Tuning a nanobody against a sidekick-1-like protein

An exposed leucine, flanked by small hydrophobic side chains and ringed by polar loops, marks this site on a sidekick-1-like protein from Boreoeutheria. The binder was a 114-residue nanobody, and a script chose its mutations. All structures and binding effects here were calculated, and only experiments could confirm them.

Target: MGALLQRRSEVHVAYMGNFKDTDQRKMVSQGQAAVLNLLPLASCPRPQVTWFREGHKIIPSNRIAITLENQLVILAATAGDAGAYYVQAVNERNGENRTSPPLHLSVAREFLGSPRGPESRTGPI

Starting nanobody: DVQLQESGGGLVQAGGSLRLSCAASGSVSSFYIMGWWRQAPGKEREFVARIERGGGTALADSVKGRFTISIDSAENTLALQMNRLKPEDTAVYYCFAVDYRQYWGQGTQVTVSS

Predicted complex (target, then binder):
């Protein structure tokens, strides 16, 4: 009887569920952060996630961060940030992948006419 | 609601150093991102540095190698160490934090004399 093993057998099955087909819309004021959350997705192991906008892979930058929780954060949003955002999730263990339904981000300009002190502090724009 | 309070600004000669701190009323571990922006008189604001939950950082090219951003979880503060300061670093520095919303501090003035 070999030592085989150790108990890795408890988790040797990889799996990936499906994204819910959800129509997502988010509006933020210009100069505010847009925080886009990953839709729930069952996966063992946790998936590798890539964010896309309008078919183009999103590369982190000074204004664009991707958190360890796989959230896309757009700092100081501008009208040019509006559009459709989605993820591709890949289970690296078995090669399964899923593409999320899009989230439609809108960026409103009304906050540029700031009323006073704590007006969300559009920041020093 | 989250409140951010900057401190540590002031007047310093070129080549000097300053350390800015930002105290948060909420736990710093609850934010996905914290960081600093600055605005010089008559100019648009610009990104300075951010730190992400988990330790990842980004700095503007104009400050790389001179500024360091960090979080002190025990003191519940964000810090910006600014070394080799230049007159071009003169600005109001704003702390920010992001969870599901973006929060800003009131700003602290940094003035670098030549």
């Amino acid at each position: 009887m070999g030592a085989l093993l150790q108990r890795r057998s408890e988790v040797h099955v990889a799996y990936m569920g499906n994204f819910k087909d959800t129509d997502q819309r988010k509006m933020v004021s210009q100069g505010q952060a847009a925080v886009l959350n990953l839709l729930p997705l069952a996966s063992c192991p946790r998936p590798q996630v890539t964010w896309f906008r309008e078919g183009h892979k999103i590369i982190p930058s000074n204004r664009i961060a991707i958190t360890l929780e796989n959230q896309l954060v757009i700092l100081a949003a501008t009208a040019g940030d509006a559009g459709a955002y989605y993820v591709q999730a890949v289970n690296e263990r078995n090669g399964e992948n899923r593409t999320s339904p899009p989230l439609h981000l809108s960026v409103a300009r009304e906050f540029l006419g700031s009323p006073r002190g704590p007006e969300s502090r559009t920041g020093p724009i | 609601d989250v409140q951010l309070q900057e401190s540590g600004g002031g007047l310093v000669q070129a080549g000097g150093s300053l350390r800015l701190s930002c105290a948060a009323s909420g736990s710093v571990s609850s934010f996905y991102i914290m960081g600093w922006w600055r605005q010089a008189p008559g100019k648009e604001r610009e990104f300075v540095a951010r730190i992400e939950r988990g330790g990842g950082t980004a700095l503007a090219d104009s400050v790389k190698g001179r500024f360091t951003i960090s979080i002190d979880s025990a003191e519940n503060t964000l810090a910006l160490q600014m070394n080799r300061l230049k007159p071009e670093d003169t600005a109001v520095y704003y702390c920010f934090a992001v969870d599901y919303r973006q929060y800003w501090g009131q700003g602290t003035q940094v003035t670098v004399s030549s």

Numbering runs sequentially along each chain, without an antibody scheme, and mutations always refer to the nanobody. In the starting model, CDR1 residues Y32 and I33 met target T67, Q71 and V73. In CDR2, R50 reached the target's S61–N62 loop and R53 paired with target E69. CDR3 covered target L75 and A33, while framework W37 and F47 lay against target A76 and N62. Each design was compared with the best so far, called the working design.

1. R50T, F96Y and Y100T were predicted to be very harmful, leaving no reliable pose. R50 had hydrogen-bonded to the backbone of target S61 and N62, a reach threonine probably cannot match. Tyrosine also added a hydroxyl to the ring resting on target L75.

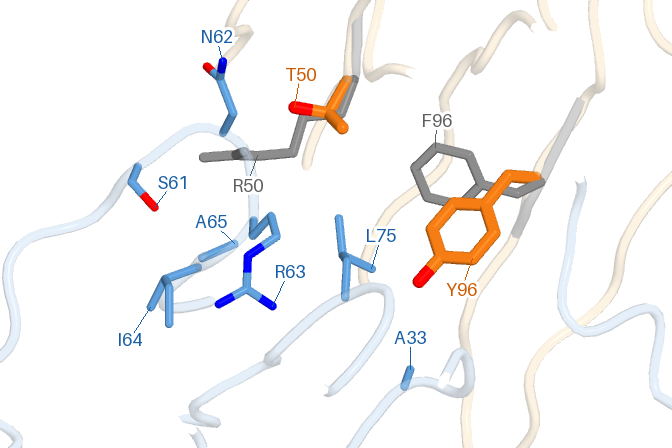
R50T and F96Y overlaid on the earlier pose near target S61, N62 and L75, with old side chains gray, new ones orange and target residues blue. The close-ups each come from a single predicted structure, whose polar contacts are dashed; the description keeps to bonds found in a majority of the models.

2. With R50I, G54V and Y100L, predicted affinity fell steeply and the placement became uncertain. G54 and Y100 had only grazed the target, so suspicion rests on isoleucine, whose side chain cannot donate R50's hydrogen bonds.

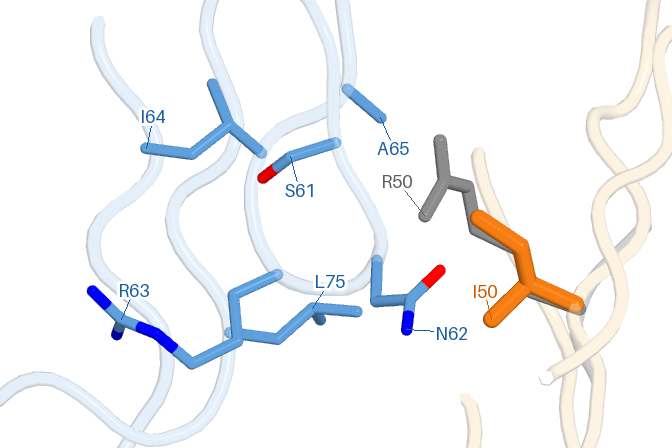
R50I overlaid on the earlier pose beside target S61, N62 and A65.

3. I33M, R50K and Y100F came out far behind in the prediction, without a dependable pose. Lysine kept the charge, but may not replace arginine's broad, hydrogen-bonding guanidinium group. Methionine could also have disturbed the packing on target V73.

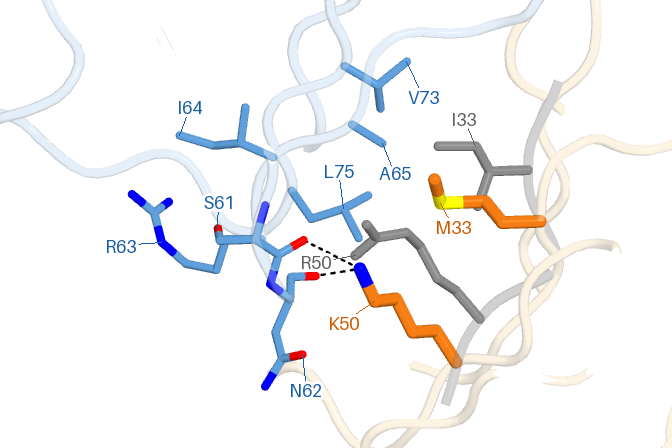
R50K and I33M with target S61, N62 and V73.

4. S30G, I33L and Q102D were strongly favored by the calculation and gave the new working design. Leucine touched target L75 as well as V73, plausibly filling the hydrophobic patch better. D102 kept glutamine's hydrogen bond to the target A33 backbone and added packing on Q32, despite the nearby negative charge of target E119. Position 30 made no lasting contact either way, and no mutation can take sole credit.

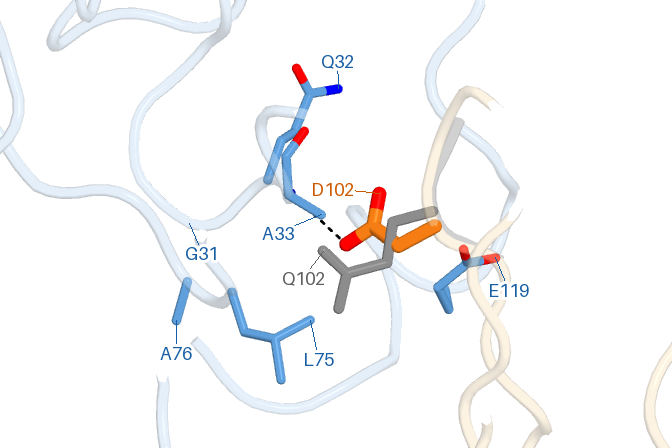
Q102D among target Q32, A33 and E119.

5. Predicted affinity dropped sharply with F96N, V98W and Y103K, and no convincing pose emerged. Asparagine removed the aromatic ring from target L75, while tryptophan may have been too bulky where valine had brushed target V35, V73 and L75.

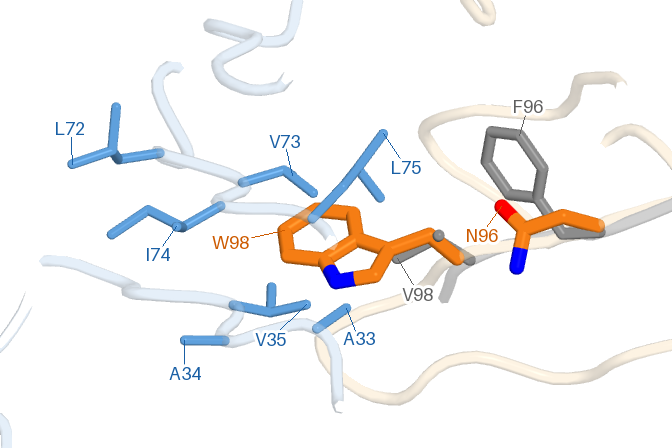
V98W and F96N overlaid on the earlier pose near target V35, V73 and L75.

6. G30S, Y32F and D102Q were heavily disfavored by the calculation, which could not settle on a pose. Two mutations restored starting residues. The other removed the hydroxyl from Y32, probably costing its hydrogen bond to target Q71.

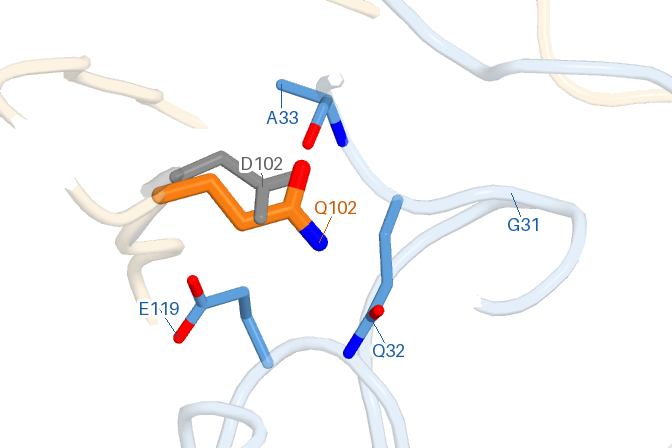
D102Q overlaid on the earlier pose beside target Q32, A33 and E119.

7. V98H, R101T and Y103K were predicted to be very harmful, with the binding mode left in doubt. The original residues touched the target lightly or not at all, so lost contacts explain little. Histidine may have been too large and polar beside target V35, V73 and L75.

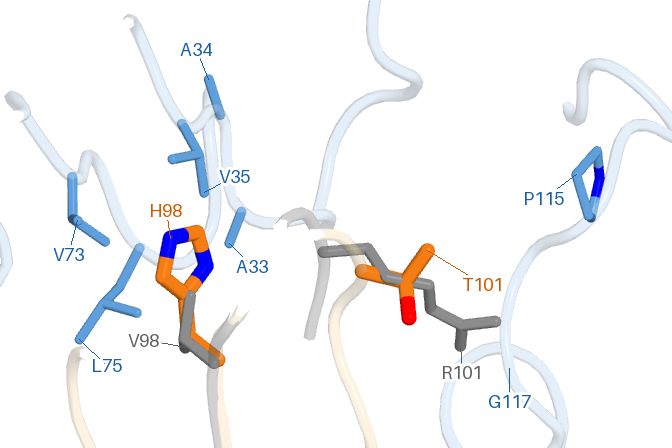
V98H and R101T overlaid on the earlier pose near target V35, V73 and L75.

8. L33I, A58G and Y103G fell far behind in the prediction and yielded no trustworthy pose. L33 had packed on target V73 and L75, but isoleucine had been workable in the starting design. The new glycines may therefore have contributed by loosening their loops.

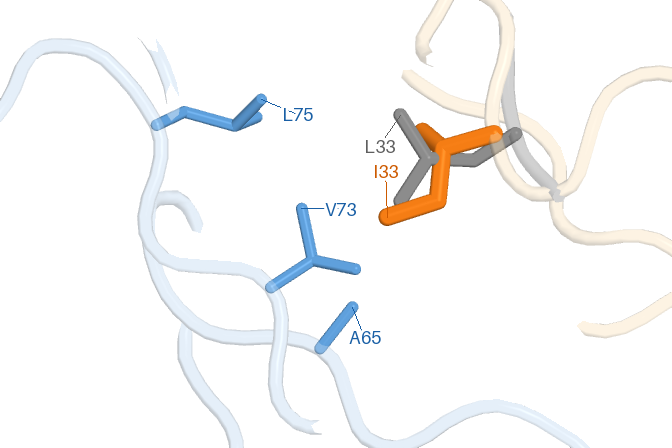
L33I overlaid on the earlier pose against target V73 and L75.

9. For Y32T, R50M and D99M, predicted affinity fell a long way and the pose was unresolved. Threonine lacks the ring that had packed on target T67, E69 and Q71. Methionine is long, but cannot donate the hydrogen bonds R50 had made to the backbone of target S61, N62 and I64.

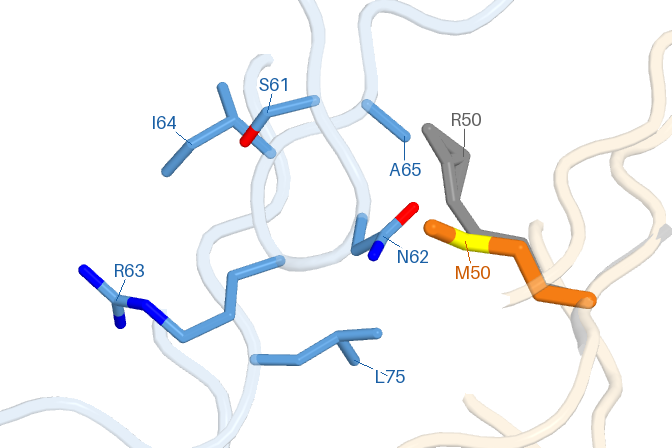
R50M overlaid on the earlier pose near target S61, N62 and I64.

10. The calculation strongly disfavored Y32L, R53S and D102Q. Leucine packed on target V35 and Q71 but lost the Q71 hydrogen bond, and serine gave up the salt bridge to target E69. Q102 kept aspartate's contacts, and W37 gained one with target R63, so the lost polar pairings are the likelier cause.

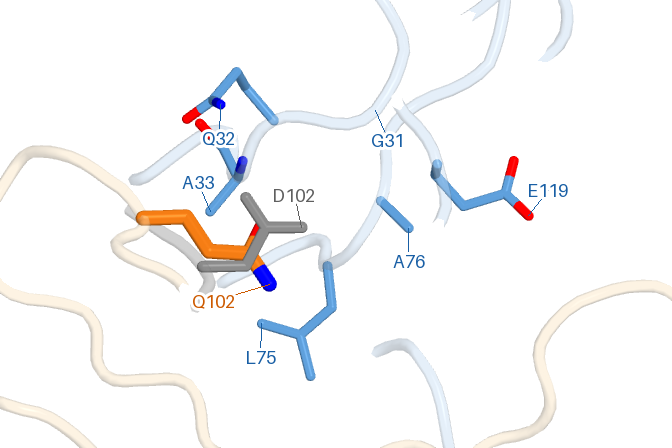
D102Q with target Q32, A33 and E119.

11. L33R, E52Y and G54A were predicted to be severely harmful, and no pose was credible. Arginine put a charge where leucine had met target V73 and L75, a likely mismatch. Tyrosine may also have crowded target A65 and I66, which E52 had only skimmed.

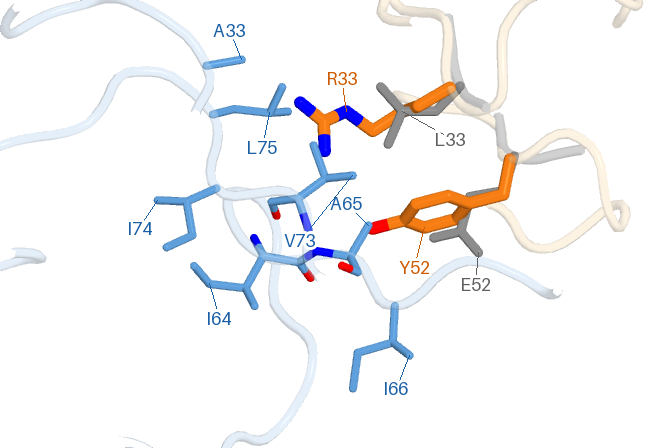
L33R and E52Y overlaid on the earlier pose near target A65, I66, V73 and L75.

12. G54S, G56I and Y100E were predicted to be helpful, and this became the working design. Serine turned a glancing touch on target L68 into packing, and glutamate hydrogen-bonded to target N37, where tyrosine had only brushed V35. I56 made no stable contact. In the framework, R45 left target P124 and bonded to the G31 backbone, while Y94 and W104 met target P118 and G117. The gain may reflect several of these changes.

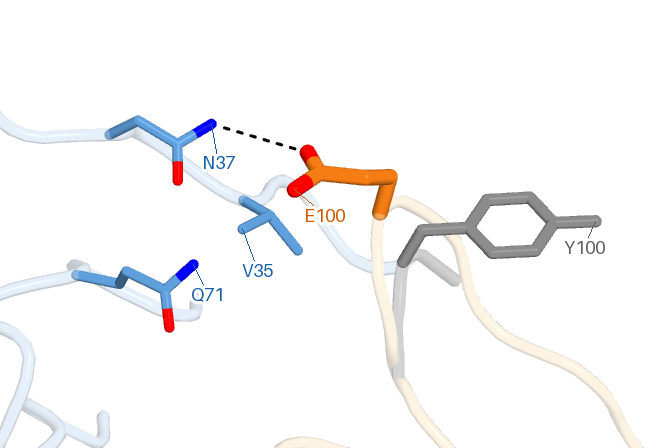
Y100E beside target V35, N37 and Q71.

13. Predicted affinity fell markedly with R53V, A58E and R101E. Valine lost the salt bridge to target E69, and neither glutamate found a firm partner. Framework contacts with target G117 and P118 also disappeared. Replacing two arginines and adding two acids may have suited the region around E69 poorly.

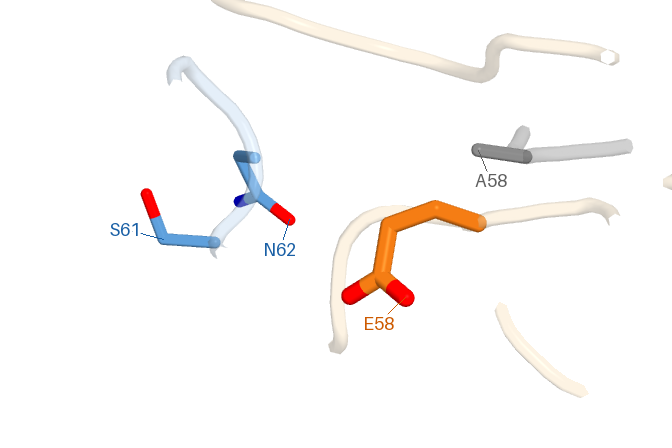
A58E near target S61 and N62.

14. S54A, F96Y and D99Q came out far behind in the prediction. Alanine still packed on target L68 and tyrosine on L75, while position 99 still grazed V35, so local contacts do not explain the result. The nanobody shifted, however, losing contacts with target G31, A33 and P118.

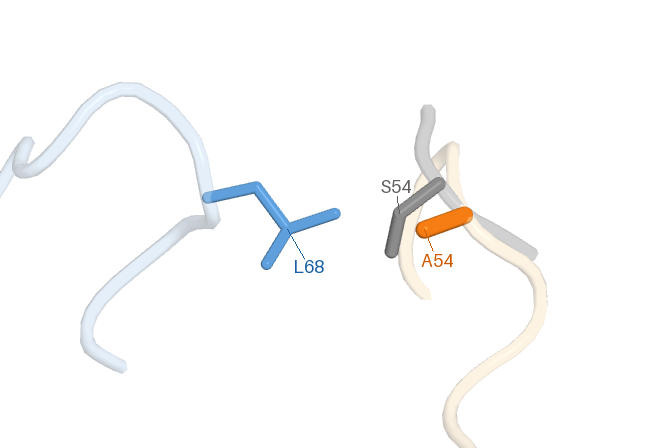
S54A against target L68.

15. R50A, E52M and S54L were strongly disfavored by the calculation, with no secure placement. Alanine removed the side chain that reached the backbone of target S61 and N62. Leucine may also have needed more room than serine beside target L68.

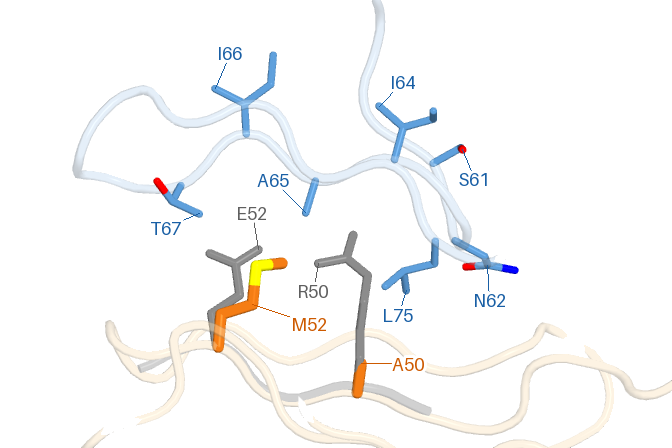
R50A and E52M overlaid on the earlier pose near target S61, N62, A65 and I66.

16. Y32F, E100I and D102L were predicted to be very harmful. Phenylalanine lost the hydrogen bond to target Q71, and isoleucine the one to N37. L102 still packed on target Q32 and A33, but its hydrogen bond now ran from its own backbone to Q32. The pose shifted, shedding contacts with target G31, A76 and P118, which suggests that the polar groups had helped position the nanobody.

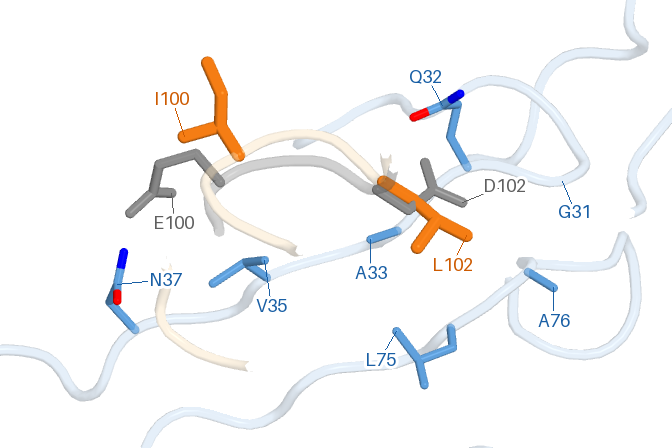
D102L and E100I with target Q32, A33 and N37.

17. With R50N, F96R and V98D, predicted affinity plunged and no pose could be trusted. Asparagine was probably too short to replace R50, and charges now stood where hydrophobic residues had covered target L75 and A33.

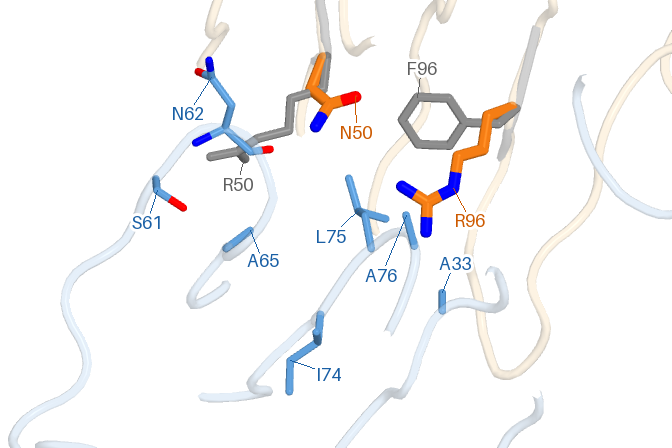
R50N and F96R overlaid on the earlier pose near target S61, N62 and L75.

18. R53S, E100Y and D102Q came out far behind in the prediction, with an uncertain pose. They removed the partners of target E69 and N37. Y100 and Q102 had both been workable in the starting design, which points tentatively to the lost salt bridge.

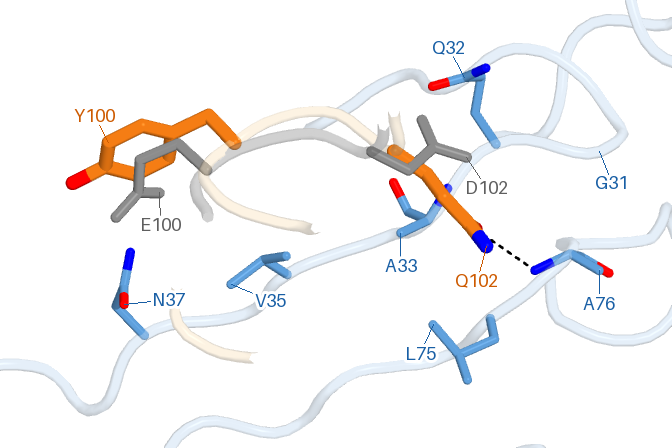
D102Q and E100Y with target Q32, A33 and N37.

Design 12 was the best overall, carrying S30G, I33L, G54S, G56I, Y100E and Q102D. It came out far ahead of the start in predicted affinity, with a confidently modelled interface.

Final nanobody: DVQLQESGGGLVQAGGSLRLSCAASGSVSGFYLMGWWRQAPGKEREFVARIERSGITALADSVKGRFTISIDSAENTLALQMNRLKPEDTAVYYCFAVDERDYWGQGTQVTVSS

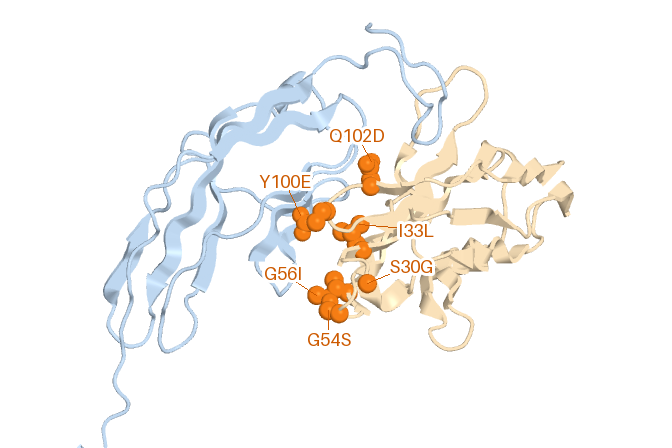
The final complex, with the target pale blue, the nanobody pale orange and side chains that differ from the start as orange spheres.

Because mutations came in groups, the preferences at single positions are inferences. The predictions favor a hydrophobic center, with nanobody L33, F96 and V98 covering target V73, L75 and A33. Around it they favor well-placed polar partners: arginine at 50 for the target's S61–N62 backbone, arginine at 53 for E69, and tyrosine at 32 for Q71. At the edges, the favored combination has a small serine at 54 against target L68, glutamate at 100 for N37, and aspartate at 102 beside Q32 and A33. Framework W37, R45, F47, Y94 and W104 extend the modelled interface. The predictions argue against charge or extra bulk in the hydrophobic center, and against replacing R50, R53 or Y32, even with lookalikes such as lysine at 50 or phenylalanine at 32.